User: The target is the ribosomal processing cysteine protease Prp from a Candidatus Fermentithermobacillaceae bacterium: MVRARLLRKPAAVASGRAVLCGYVVEGHAGHGKHGSDIVCAAVSAISQTILFALQDILGESEVECRVEEGDMRVCIAPDKAAEEGPKALLKAFELGMRSIAHSYPQSVRIDDTGH

The starting nanobody is: QVQLQESGGGLVQAGGSLRLSCAASGNISSIYAMGWYRQAPGKERELVASISLTGRTLYADSVKGRFTISRDNAKNTVYLQMNSLKPEDTAVYYCAAADLNRGPYNLLREESYLYWGQGTQVTVSS

A model of the two together, with the target as the first chain:
Amino acid sequence: MVRARLLRKPAAVASGRAVLCGYVVEGHAGHGKHGSDIVCAAVSAISQTILFALQDILGESEVECRVEEGDMRVCIAPDKAAEEGPKALLKAFELGMRSIAHSYPQSVRIDDTGH
Amino acid sequence: QVQLQESGGGLVQAGGSLRLSCAASGNISSIYAMGWYRQAPGKERELVASISLTGRTLYADSVKGRFTISRDNAKNTVYLQMNSLKPEDTAVYYCAAADLNRGPYNLLREESYLYWGQGTQVTVSS
């Protein structure tokens, strides 16, 4: 089971409204079963692509990335996340992950509670 | 498996220039960045420069304005043009490559670089 957690935090440039500013991808879908291998590839492709694009736009020092035991956490400052480029990239992550979760609900779960 | 082969090192007088090359071969489809580290005698290995697939570059403060990293994507080769060389630049220079399958996915972090060359000596005489 893979858990994709969406990180939302208040941004001053958005009048204190919570903005999508990062994500955490946890767990492993690698049970060797059919659908699970496809899910792991899709999740990795999206999460790495968005990470690399954020780094390309903002620079490595502006993008927090932590990887521990196969879990991946990516986060940027909320005011940076409200900028047009990073905002679109993070929305693309959310849409891609929600699409995977829709197609493979037994393999991927979205957590968007902010907690 | 990825192999990295450095070339272009040598002896040069202070104020001179050298160009290092690093060719990547093997299963290179997972490499997303390549760079250069250096290690002087008695010192820890340090990042010199790194370049991503899209051409985004990183430099150590000590080499900014003097060194230029570039990449030939068709040849899977990176170059380090080193100008205005100083005796302090004397070190073994290592080519390194960052792999999609190994965290932390931060080009400022040495842990991101999975593959390493054997190194090439650069000696800058005063």

Where is the site?

Reply: It spans the target's helical residues Gln48, Leu51, Phe52, Gln55, Asp56, Glu60 and Ser61, and its strand residues Cys65, Arg66, Val67 and Met72. Numbering is sequential along each chain, not by an antibody scheme. All structures and effects here are computed, not measured. The starting nanobody, our initial working design, has no reliable pose.

User: What does R56Y + Y105M do to the nanobody?

Reply: Predicted affinity is lower. CDR2 trades a positive charge for a ring and CDR3 a ring for a flexible side chain, but neither version docks convincingly, so contacts offer no explanation.

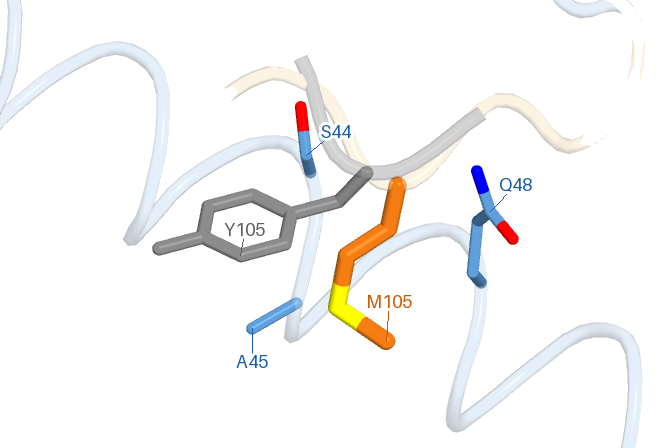
Y105M near target Ser44, Ala45 and Gln48, with the old binder overlaid on the new pose (old side chain gray, new orange, target blue). These views use one predicted model apiece and draw its polar contacts as dashes; only those that persist from model to model count as bonds in the text.

User: And L100Y + N106Y + L108K?

Reply: This mutant also has lower predicted affinity. Adding aromatics and a lysine to CDR3 leaves its placement uncertain.

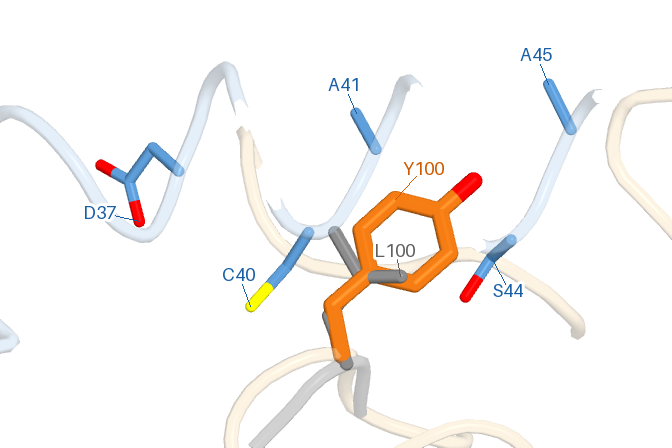
L100Y near target Cys40, Ala41 and Ser44, with the old binder overlaid on the new pose.

User: What about L100V + G103A + Y105D?

Reply: Predicted affinity drops. CDR3 loses hydrophobic bulk and a flexible glycine and gains an acid, still without a trustworthy pose.

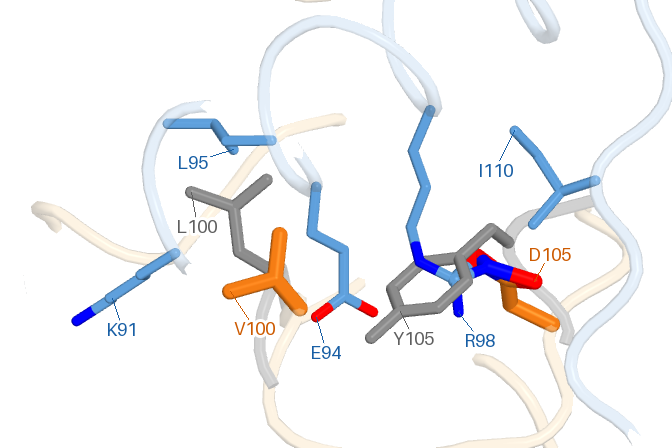
Y105D and L100V near target Lys91, Leu95 and Arg98, with the old binder overlaid on the new pose.

User: How does Y32W + T54K + N106Y fare?

Reply: It is lower in predicted affinity. These substitutions enlarge a side chain in each CDR, but there is no dependable interface to interpret.

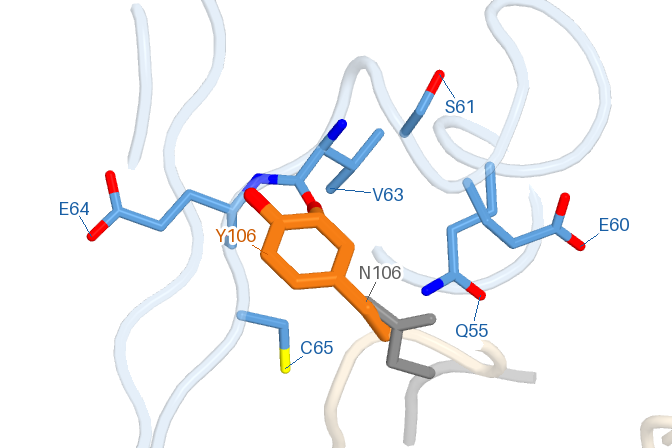
N106Y near target Gln55, Glu60 and Val63.

User: And S52K + Y105L?

Reply: Predicted affinity is much higher, and this becomes the working design. A defined pose appears. In CDR2, Lys52 hydrogen-bonds to target Gln55 and forms a salt bridge with target Glu60. In CDR3, Leu105 nestles against the target's Leu51, Cys65 and Val67, while its backbone hydrogen-bonds to Gln55. A long cation plausibly suits the acidic patch and a branched aliphatic the hydrophobic one, though their contributions cannot be separated.

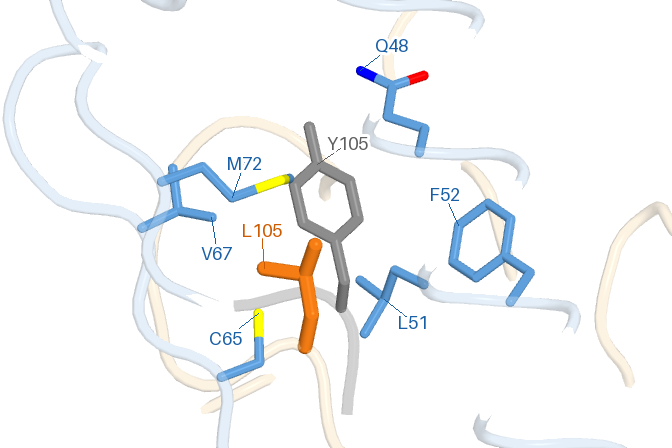
Y105L among target Leu51, Phe52, Cys65, Val67 and Met72.

User: What follows from Y32I + K52L + P104E?

Reply: Predicted affinity is far lower, and the pose becomes unreliable. Binder Tyr32 in CDR1 had rested on target Phe52, and Pro104 in CDR3 on target Arg66. Leucine cannot replace Lys52's salt bridge or hydrogen bond, but any of the substitutions could be responsible.

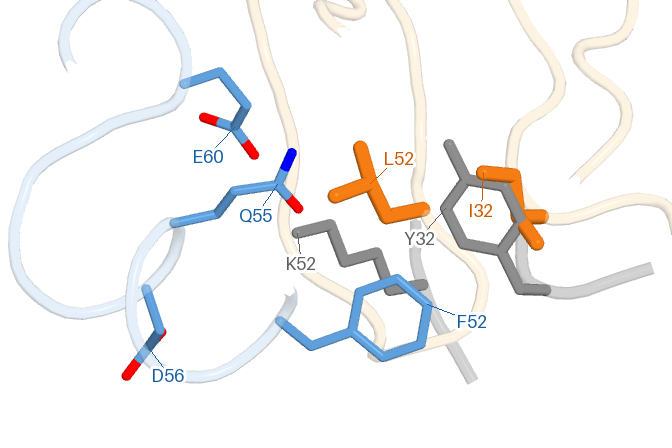
K52L and Y32I near target Phe52, Gln55, Asp56 and Glu60.

User: What about N106K alone?

Reply: It lowers predicted affinity sharply. Asn106 in CDR3 lies against target Glu60, so lysine might seem a natural partner, yet the mutant has no settled pose. The position may need a shorter, neutral side chain.

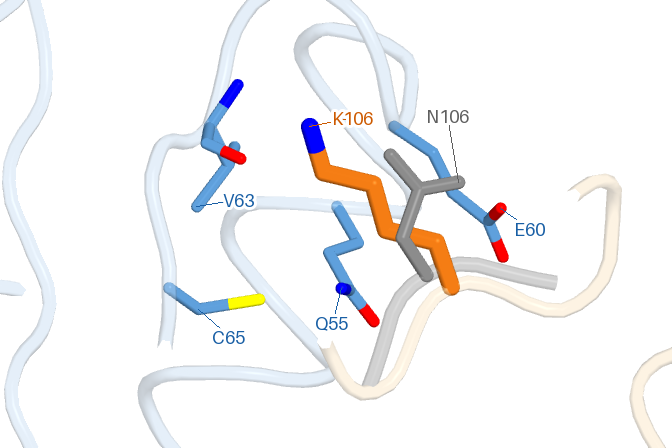
N106K near target Gln55, Glu60, Val63 and Cys65.

User: And R56Q + L107N?

Reply: Predicted affinity is lower. Binder Gln56 still touches target Asp56 but lacks arginine's salt bridge. Asn107 in CDR3 keeps the backbone hydrogen bond to target Glu60, while Pro104 loses contact with target Arg66. The missing charge pair is a likely contributor, though it is not isolated.

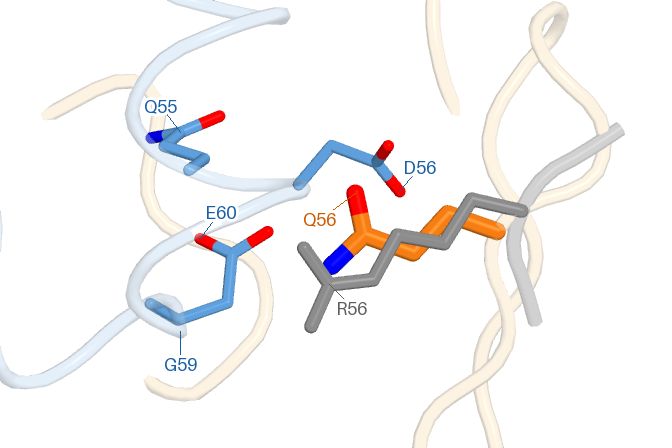
R56Q near target Gln55, Asp56 and Glu60.

User: What does L100T + G103V + L107N do?

Reply: Predicted affinity falls steeply, and no clear pose remains. In CDR3, Leu100 had covered target Gln48 and Phe52, Gly103 had hydrogen-bonded backbone to backbone with target Val67, and Leu107's backbone had bonded to Glu60. Threonine offers less hydrophobic surface, and valine may hinder the close approach to the strand.

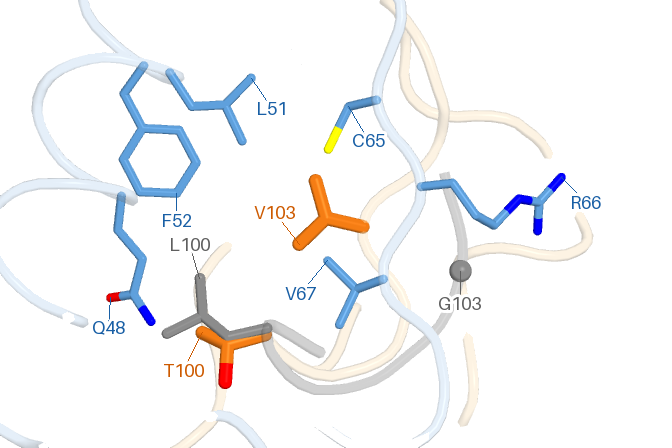
G103V and L100T near target Gln48, Phe52 and Val67, with the mutant overlaid on the earlier design's pose.

User: And Y32M + L100N?

Reply: The result is much lower predicted affinity, with uncertain docking. Binder Tyr32 and Leu100 both leaned on target Phe52. Removing one's ring and making the other polar probably leaves that phenylalanine poorly covered.

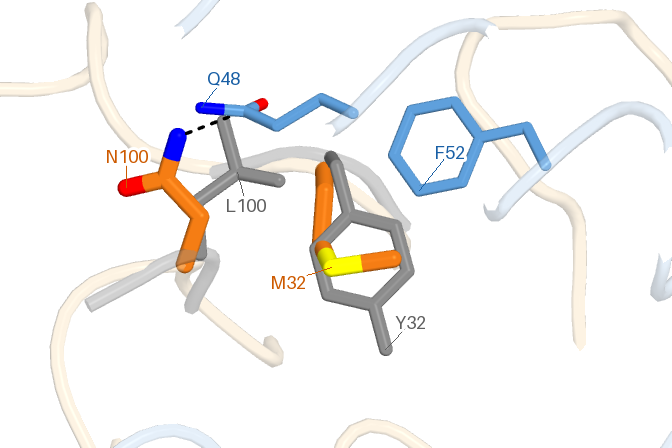
L100N and Y32M near target Gln48 and Phe52.

User: How about R56N + L100D + P104A?

Reply: Predicted affinity is far lower, again without a credible pose. The mutant gives up Arg56's salt bridge to target Asp56, puts a charge where Leu100 met target Phe52, and removes the proline that lay against target Arg66. Each could be costly.

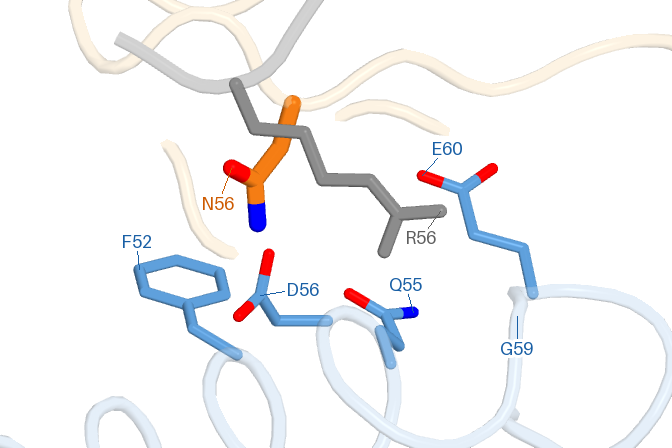
R56N near target Gln55, Asp56 and Glu60.

User: What does L53F do?

Reply: It gives higher predicted affinity and is carried into the working design. Leu53 in CDR2 had no persistent target contact, whereas Phe53 packs against target Phe52. As the only substitution, it earns the credit, probably because its larger ring reaches a surface leucine missed.

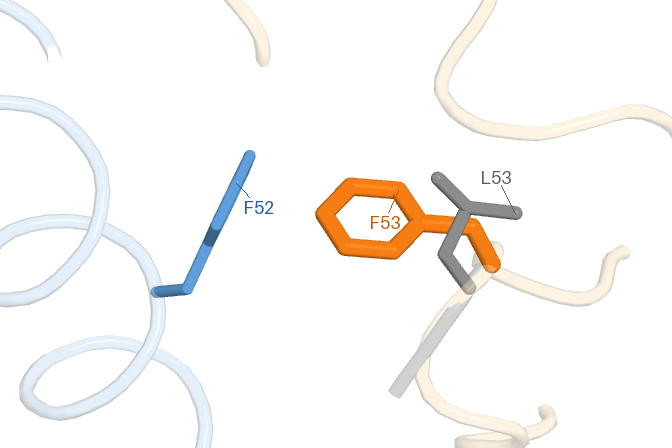
L53F beside target Phe52.

User: And N106K on this background?

Reply: Predicted affinity is again much lower. This time the pose holds: Lys106 stays against target Glu60 and hydrogen-bonds to the backbone of Glu60 and Val63. Binder Leu108 swaps its packing on Glu60 for a backbone hydrogen bond, and binder Arg56 no longer packs against target Asp56. Lysine may unsettle its neighbours, but the contacts do not fully explain so large a drop.

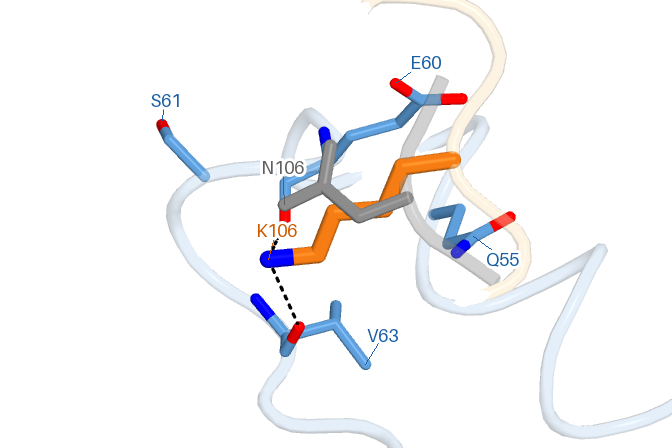
N106K near target Glu60, Ser61 and Val63.

User: What about R102K + L107R?

Reply: Predicted affinity is about the same, so the working design stands. Binder position 102 in CDR3 only grazes target Val67 with either side chain. Arg107 keeps the backbone hydrogen bond to target Glu60 and adds packing and a salt bridge there. Meanwhile, Lys52's salt bridge moves from Glu60 to target Asp56, and Leu108 loses its packing on Glu60.

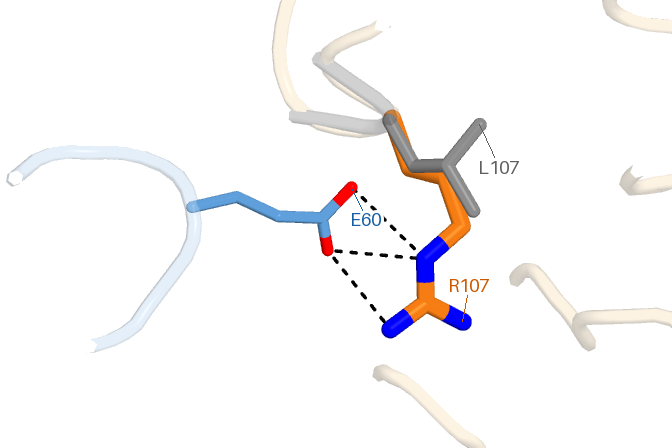
L107R beside target Glu60.

User: And L107R by itself?

Reply: Predicted affinity is essentially unchanged, and the substitution is not kept. The same rearrangement occurs, so R102K appears to matter little. Arg107 takes over target Glu60 from binder Lys52 and Leu108, suggesting that gains and losses cancel.

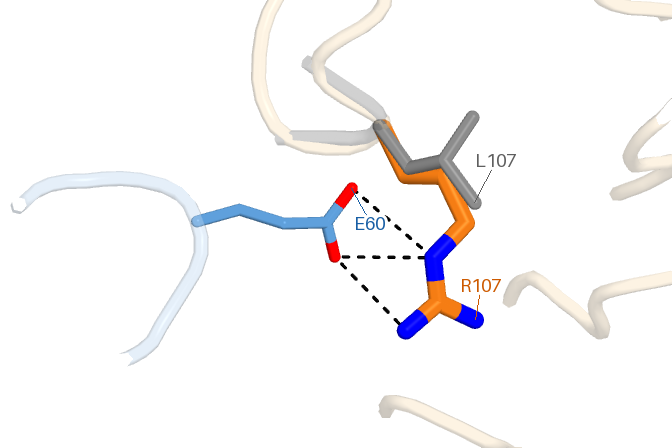
L107R next to target Glu60.

User: What does Y32F + T54Y + L107R give?

Reply: Predicted affinity is higher, and this becomes the working design. Binder Phe32 keeps tyrosine's contact with target Phe52. Thr54 in CDR2 had no lasting contact, but Tyr54 lies against target Phe52 and Asp56 and hydrogen-bonds to the latter. Arg107 again pairs with Glu60, and Lys52 shifts to Asp56. Since L107R alone is neutral, the aromatic substitutions probably supply the gain. Tyr54's new contacts make it the likelier source, though no mutant isolates it.

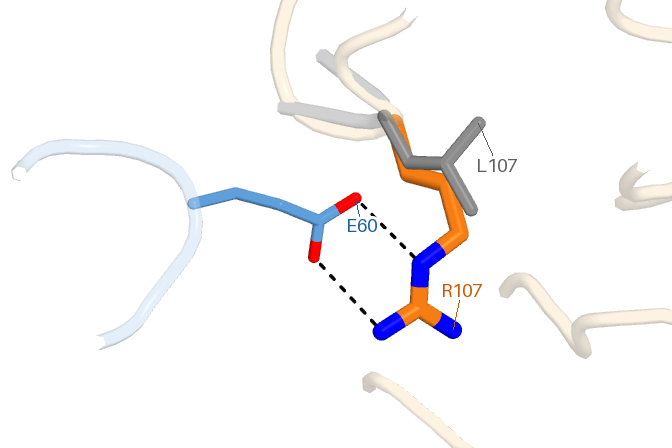
L107R with target Glu60.

User: Which design is best overall?

Reply: That last mutant, with far higher predicted affinity than the start and a confidently modelled interface. It carries Y32F + S52K + L53F + T54Y + Y105L + L107R: QVQLQESGGGLVQAGGSLRLSCAASGNISSIFAMGWYRQAPGKERELVASIKFYGRTLYADSVKGRFTISRDNAKNTVYLQMNSLKPEDTAVYYCAAADLNRGPLNRLREESYLYWGQGTQVTVSS

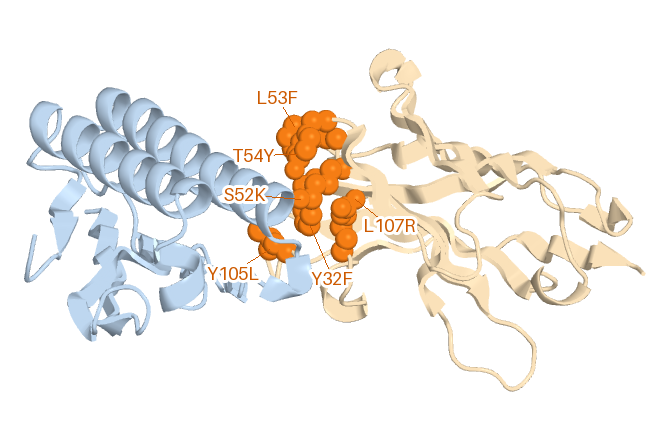
The final complex, target pale blue and binder pale orange, with side chains that differ from the start as orange spheres.

User: What does this target want from a binder?

Reply: The predictions favor hydrophobic cover for target Phe52, from aromatics at binder positions 32, 53 and 54 and leucine at 100. They also favor leucine at binder 105 against target Leu51, Cys65 and Val67. Along the target's strand, the best design keeps Gly103 for backbone pairing with Val67, with Pro104 and Glu111 meeting Arg66, although binder Arg109 puts a like charge nearby.

On the acidic side, they favor cations at binder 52 and 56, which pair with target Asp56, with Lys52 also bonding to Gln55. Target Glu60 is met by binder Asn106, Leu108 and residue 107, where leucine and arginine do about equally well.

The clearest thing to avoid is lysine at binder 106, despite the neighbouring acid. Mutants that make 100 polar, remove the ring at 32 or the charge at 52 or 56, or replace Gly103 or Pro104 also have lower predicted affinity, though those substitutions only ever appear in combinations.